A surface that mixes nonpolar and charged groups poses a chemical problem: a binder must bury the first without stranding the second away from water. The target, a nucleotide-binding universal stress protein of the UspA family from Haloarchaeobius, presents such a surface where a helix lies beside a β-sheet. The binder is a nanobody, and both chains are numbered sequentially, not by an antibody scheme. All structures and outcomes here are computed, not measured.

Target sequence: MHVLVPIDGSEPSTRALAFGIDLAGRFDGELDVVHVGDPEVEVTEQLLEDAREQCGEAGVDATVDAVPEPTNESRLHYATKVGGRILELAEERGVDHIVMGSHGRSGVDEYVLGSAAKTVLDAQEYQVTVLP

Starting nanobody: QVQLQESGGGLVQAGGSLRLSCAASGSGSIILVMGWYRQAPGKEREQVAGIFNRGSPSYADSVKGRFTISRDNDTVYLQMNSLKPEDTAVYYCAALAVPLVGDVVLIDYWGQGTQVTVSS

Backbone model:
Amino acid sequence: MHVLVPIDGSEPSTRALAFGIDLAGRFDGELDVVHVGDPEVEVTEQLLEDAREQCGEAGVDATVDAVPEPTNESRLHYATKVGGRILELAEERGVDHIVMGSHGRSGVDEYVLGSAAKTVLDAQEYQVTVLP
Amino acid sequence: QVQLQESGGGLVQAGGSLRLSCAASGSGSIILVMGWYRQAPGKEREQVAGIFNRGSPSYADSVKGRFTISRDNDTVYLQMNSLKPEDTAVYYCAALAVPLVGDVVLIDYWGQGTQVTVSS
């Protein structure tokens, strides 16, 4: 059992991480926590460290890393670069379930589905739990 | 509300096999994971195996290669081969579900348990 949780520091992604940690811990599952963004910036480093601490406090052994956005035609395959990258990672890592926030940090209404979540859901390739 | 009903437990000699099944019924939730826990006398309940509706199952190290979990919608099975006396326990079906309406939270549902006894 393998769970993927994309994070971006938004309130929805923070709730998604908490849910994903709980889910992975129940049946000795694998947890991947990923940020799609520049791995070299301080904001990314802080985000990953906070996630590692949360996984460690829960006793869940997780992979926590950042991957850059795709730079080319991958966007033509998927509606958004971030959503497309999440789907590529899920395939590469053999993910069974995705837990993600409904929107990112730029979302203004918790009931409006952000573009990354919409891209992942519209692909219909994975079972997804979405946290508003 | 989800209700779980186990069957297939019993007494078997070491090296033997048993197959457990568990059916979920009820409404108002989406079942994400079904699986099995067990509790031996005087011990804590431990995870045995779990599976999403599809994907790779997870197993406790103590049962890998001997037990196989499978799932068909809201029914889960546990094929137990090469049974050992230390597998003697009450086996509980478990489901992890999310309500269809309301907060997105993970809720546990448990069966009544079925006894598995492995004699030497």

The target's helix contributes F19, D22, L23, R26 and F27, while M1, V3, D96, H97 and L131 lie on nearby strands and loops. The nanobody meets them with its three loops, CDR1 to CDR3, and framework residues Y37 and Q47. Each trial modifies the current lead, initially the starting design, and is compared with it. Substitutions always refer to the nanobody.

Trial 1 makes F52L in CDR2, where the phenyl ring nestles among target M1, V3, L23, D96 and H97. Predicted affinity decreases. Leucine reaches only M1 and H97, and nanobody S58 loses its packing against M1. The smaller side chain probably underfills the pocket.

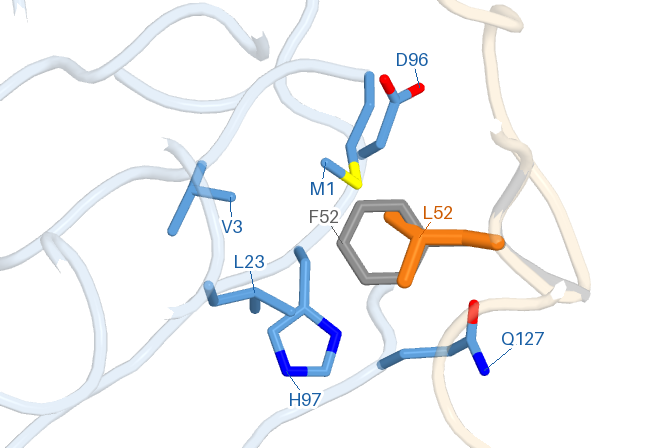
F52L near target M1, V3, L23, D96 and H97, with the old side chain gray, the new one orange and target residues blue. Throughout, dashed lines are the polar contacts of just the one model drawn; a bond that most other predictions lack is treated as absent in the text.

Trial 2 introduces S29F at a CDR1 position with no stable target contact. The substitution is predicted to be beneficial and enters the current lead. Phenylalanine makes no stable contact either, so the interface does not explain the gain.

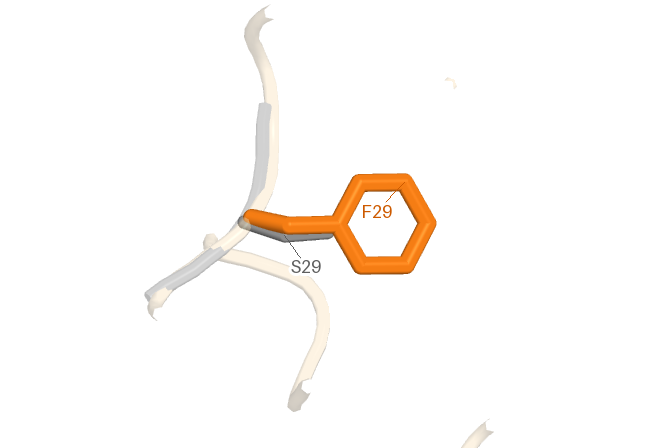
S29F, with no target residue close enough to be drawn.

In trial 3, G35Y replaces a CDR1 glycine that only grazes target F27. Predicted affinity falls sharply. The tyrosine lies against F27, and nanobody L106 gains a backbone hydrogen bond to target R26. However, Y37 loses its packing against F27, Q47 its hydrogen bond to that residue, and F52 its contact with target V3. The added ring seems to crowd out established interactions.

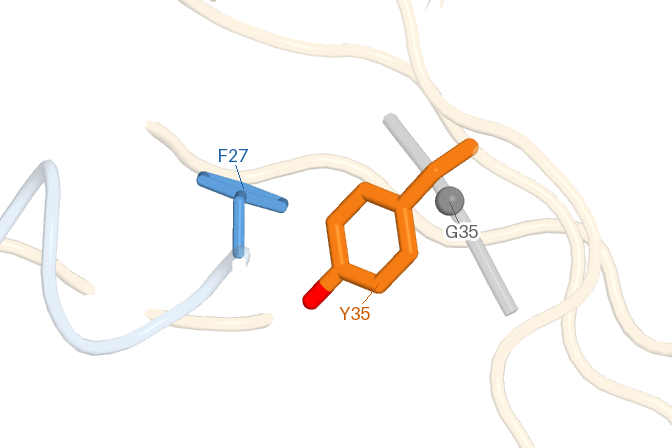
G35Y beside target F27.

Trial 4 tests F52W, enlarging the ring held between target M1, V3, L23, D96 and H97. This is predicted to be strongly deleterious. No reliable binding arrangement emerges, perhaps because the indole is too large for the pocket.

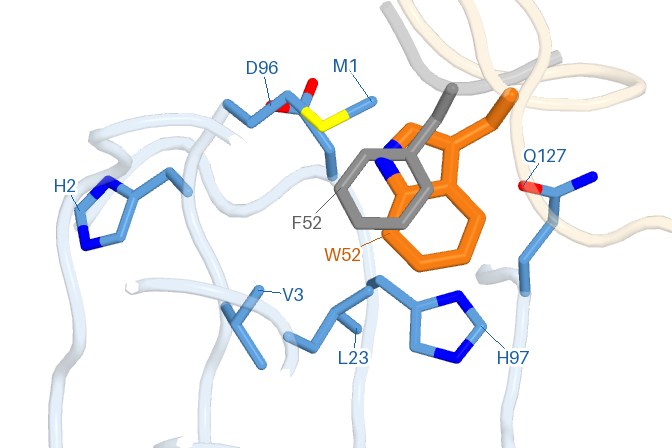
F52W amid target M1, V3, L23, D96 and H97.

Trial 5 makes G55N in CDR2, where glycine brushes target D96. Predicted affinity decreases greatly. Asparagine finds no lasting partner, and neighboring S56, although now resting against D96, loses its backbone hydrogen bonds to target M1 and D96. Glycine may allow a loop shape that positions those bonds.

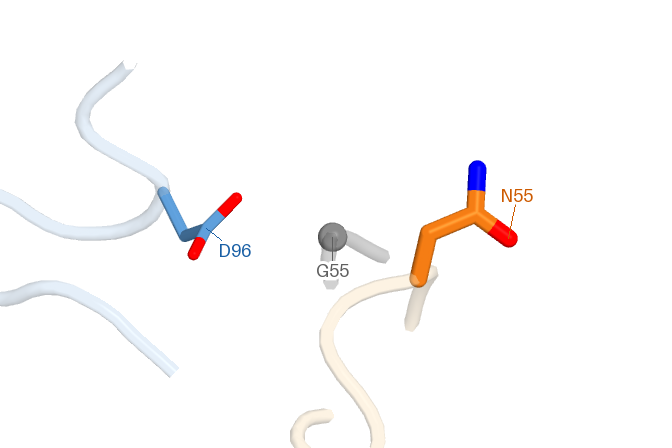
G55N near target D96.

Trial 6 combines N53S, V104P and D108E. In CDR2, N53 lightly touches target Q127; in CDR3, V104 contacts target F19 and L131, and D108 forms a salt bridge with target R26. The combination is predicted to be strongly deleterious. Serine hydrogen-bonds to Q127, the other replacements keep their partners, and L106 gains a backbone bond to R26. Yet Y37 and Q47 lose their hydrogen bonds to the target backbone, and Y37 leaves F27. These framework losses may outweigh the gains, though no single substitution can be blamed.

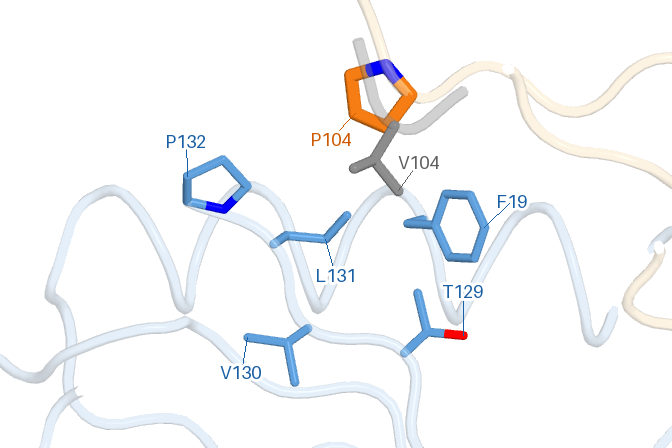
V104P near target F19 and L131.

Trial 7 brings together V33F, P57N and L96V. V33 in CDR1 contacts target M1 and F27, P57 in CDR2 skims M1, and the nanobody's L96 in CDR3 rests against target R26 and F27. Predicted affinity drops steeply, and the complex cannot be modelled with confidence. Enlarging one neighbor of F27 while shrinking another may spoil the fit.

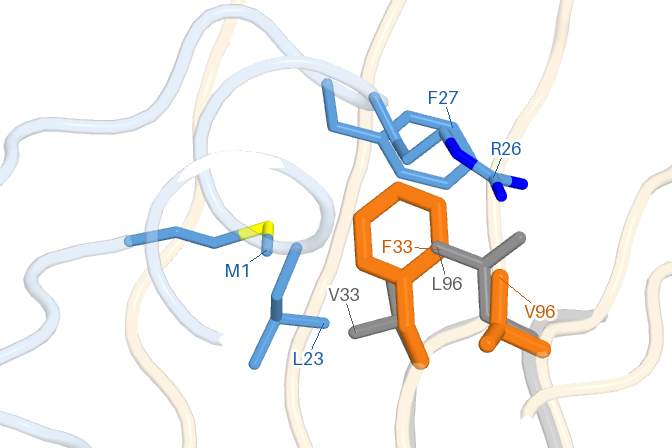
V33F and L96V, overlaid on the earlier pose, near target M1, L23, R26 and F27.

Trial 8 makes N53E, V101S and D103E. N53 has marginal contact with target Q127, while the two CDR3 residues have no consistent partner. A large decrease in affinity is predicted. Their contacts remain much the same, and Q47 loses its hydrogen bond to target F27, which hardly explains so large an effect.

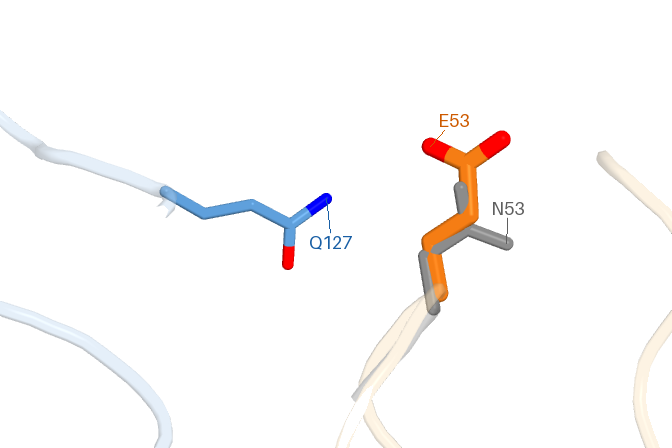
N53E beside target Q127.

Trial 9 repeats F52L, now with S29F present, again removing the ring from among target M1, V3, L23, D96 and H97. The substitution is predicted to be deleterious. Leucine retains only M1 and D96. Nanobody S58 gains a hydrogen bond to the M1 backbone, but both it and V33 stop packing against M1. In both backgrounds leucine misses V3 and L23, supporting the idea of an underfilled pocket.

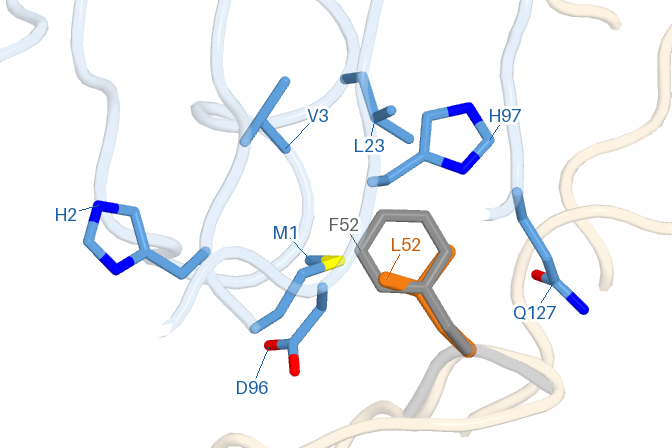
F52L among target M1, V3, L23, D96 and H97.

Trial 10 joins V33A, S58T and V104L. V33 lies against target M1 and F27, S58 in CDR2 touches M1 and hydrogen-bonds to the F27 backbone, and V104 meets target F19 and L131. Predicted affinity decreases markedly, with no dependable model of the complex. Each change is chemically modest, but together they may disturb too much of the packing.

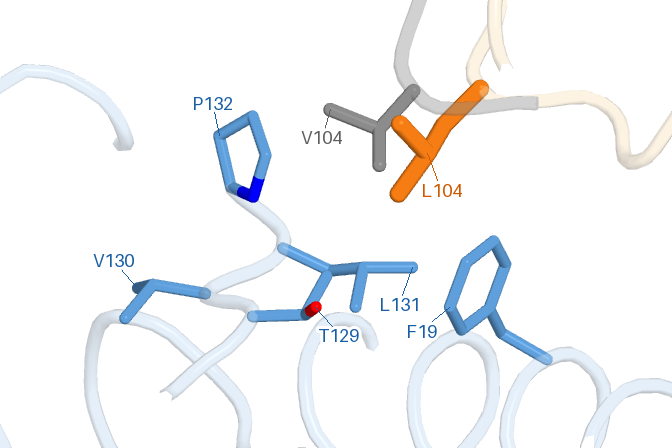
V104L near target F19 and L131.

In trial 11, V104W alone replaces the valine beside target F19 and L131. The predicted effect is strongly deleterious. Tryptophan spreads along target T129, V130, L131 and P132 but gives up F19. Meanwhile Q47 and S58 lose their hydrogen bonds to target F27, and S56 its bond to M1. Accommodating the large ring apparently shifts the nanobody at the expense of distant contacts.

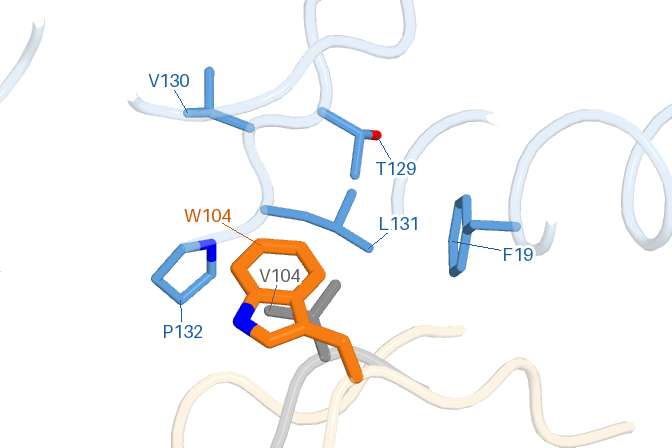
V104W beside target F19 and residues T129 to P132.

Trial 12 makes D108A, removing the carboxylate paired with target R26. Predicted affinity increases, and the current lead now carries S29F and D108A. Alanine scarcely reaches R26, and Q47 loses its hydrogen bond to target F27, so no new contact accounts for the gain. Possibly the salt bridge does not repay the cost of stripping water from its charges.

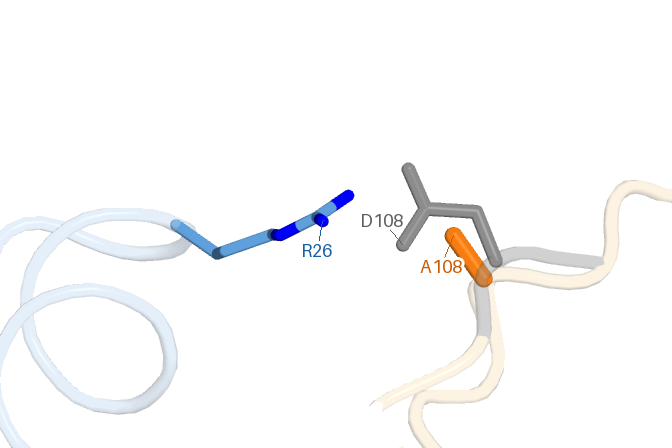
D108A near target R26.

Trial 13 combines F52S, P57W and L96M. F52 occupies its pocket beside target V3 and L23, P57 grazes target M1, and L96 contacts target R26 and F27. The set is predicted to be highly deleterious and yields no trustworthy complex. Serine would leave the pocket largely empty, although the other substitutions may contribute.

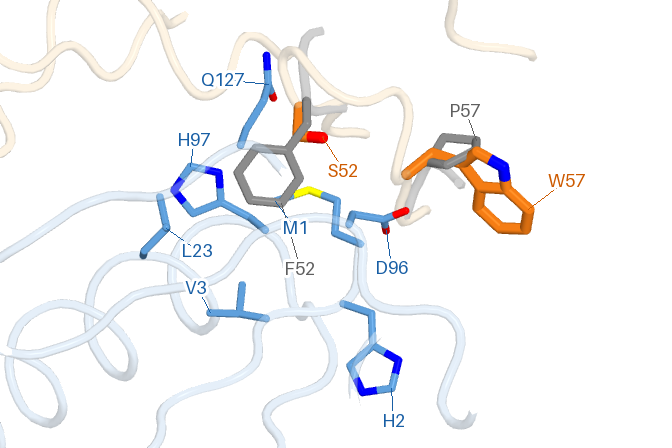
F52S and P57W, overlaid on the earlier pose, near target M1, V3, L23, D96 and H97.

Trial 14 introduces F52I, S56P and V104G, altering the pocket ring, the serine whose backbone bonds to target M1, and the valine against target L131. Predicted affinity falls greatly, and the binding orientation is uncertain. Isoleucine and glycine offer less nonpolar surface, while proline constrains the backbone and lacks an amide hydrogen; any of these could matter.

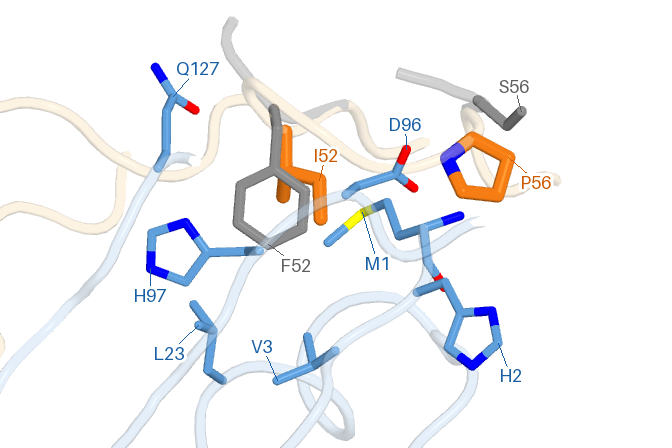
F52I and S56P, overlaid on the earlier pose, near target M1, V3, L23, D96 and H97.

Trial 15 makes L32V, G55H and S58M. L32 in CDR1 covers target F19 and L23, G55 lies just within reach of target D96, and S58 touches target M1 and bonds to the F27 backbone. The predicted loss of affinity is large, with no convincing bound structure. Replacing G55 is already unfavorable in trial 5, but the shorter valine or the missing serine hydroxyl could also be responsible.

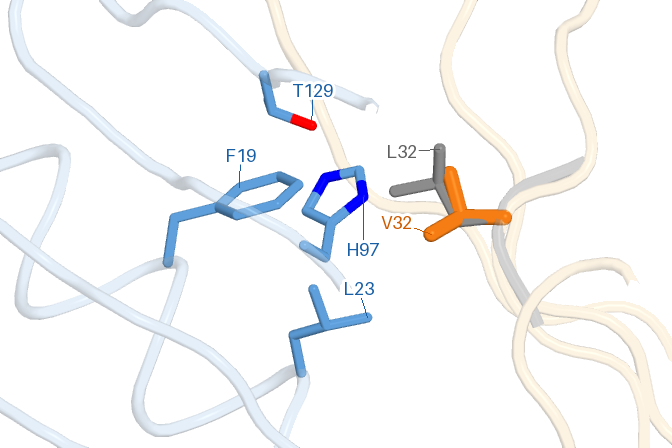
L32V, overlaid on the earlier pose, near target F19, L23, H97 and T129.

Trial 16 tests G50R, F52R and L96F. G50 in CDR2 sits at the edge of contact with target M1 and F27, F52 fills the adjacent pocket, and L96 meets target R26 and F27. Together they are predicted to be severely deleterious. The nanobody cannot be placed reliably, plausibly because bulky, charged arginines suit this close, largely nonpolar patch poorly.

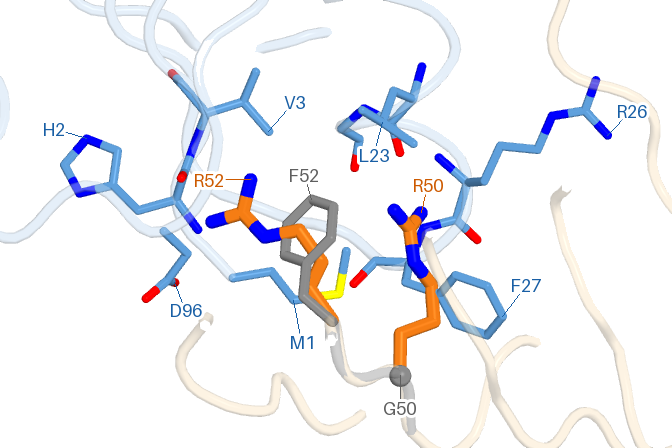
F52R and G50R, overlaid on the earlier pose, near target M1, V3, L23, F27 and D96.

Trial 17 makes F52H, exchanging the ring among target M1, V3, L23, D96 and H97 for an imidazole. Predicted affinity decreases sharply, and no well-defined complex results. Histidine is smaller and more polar than phenylalanine, so aromatic character alone seems insufficient.

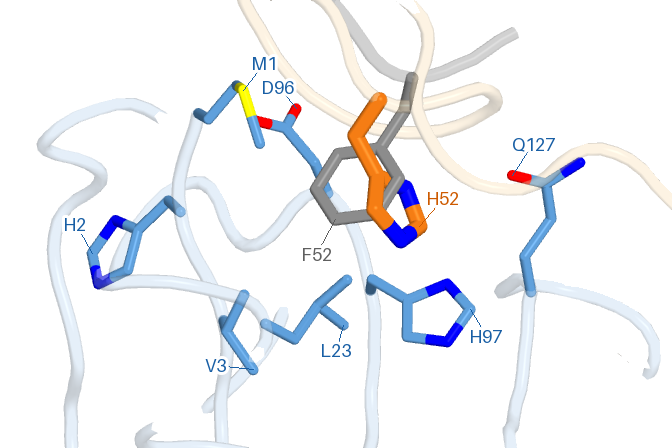
F52H, overlaid on the earlier pose, near target M1, V3, L23, D96 and H97.

Trial 18 combines G28T, I30R and R54G. The two CDR1 residues make no persistent target contact, and R54 in CDR2 only brushes target D96. The combination is predicted to be beneficial and becomes the current lead. R30 lightly touches target Q127 and V128, while T28 and G54 have no regular partner. Elsewhere, P57 gains a backbone hydrogen bond with target M1, S58 trades its M1 packing for a bond to the target D28 backbone, and L106 packs against target R26. CDR2 may settle more favorably, but no substitution can be credited individually.

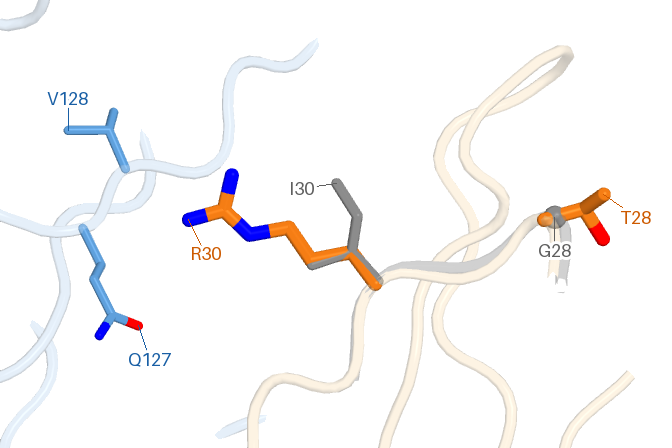
I30R and G28T near target Q127 and V128.

The best design overall carries G28T, S29F, I30R, R54G and D108A. Its predicted affinity is far higher than that of the starting nanobody, and its interface is modelled with confidence.

Final nanobody: QVQLQESGGGLVQAGGSLRLSCAASGSTFRILVMGWYRQAPGKEREQVAGIFNGGSPSYADSVKGRFTISRDNDTVYLQMNSLKPEDTAVYYCAALAVPLVGDVVLIAYWGQGTQVTVSS

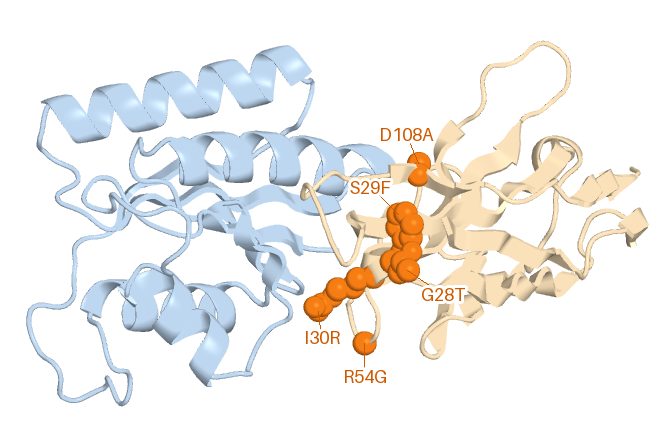
The final complex, with the target pale blue, the nanobody pale orange and side chains that differ from the start as orange spheres.

For this target, the predictions favor a closely fitted nonpolar core. Phenylalanine at nanobody position 52 suits the pocket around target M1, V3 and L23 better than leucine, tryptophan or histidine. Aliphatic side chains at nanobody positions 32, 33, 96, 98, 104 and 106 cover the target's helix, M1 and L131, although most are not tested individually. Around this core, nanobody Y37, S56, P57 and S58 hydrogen-bond to the target backbone. The predictions favor keeping glycine at nanobody positions 35 and 55, avoiding tryptophan's bulk at 104, and choosing alanine at 108 over a salt bridge to target R26. The favorable changes lie at the margins, while added contacts that displace the central packing or its surrounding hydrogen bonds are best avoided.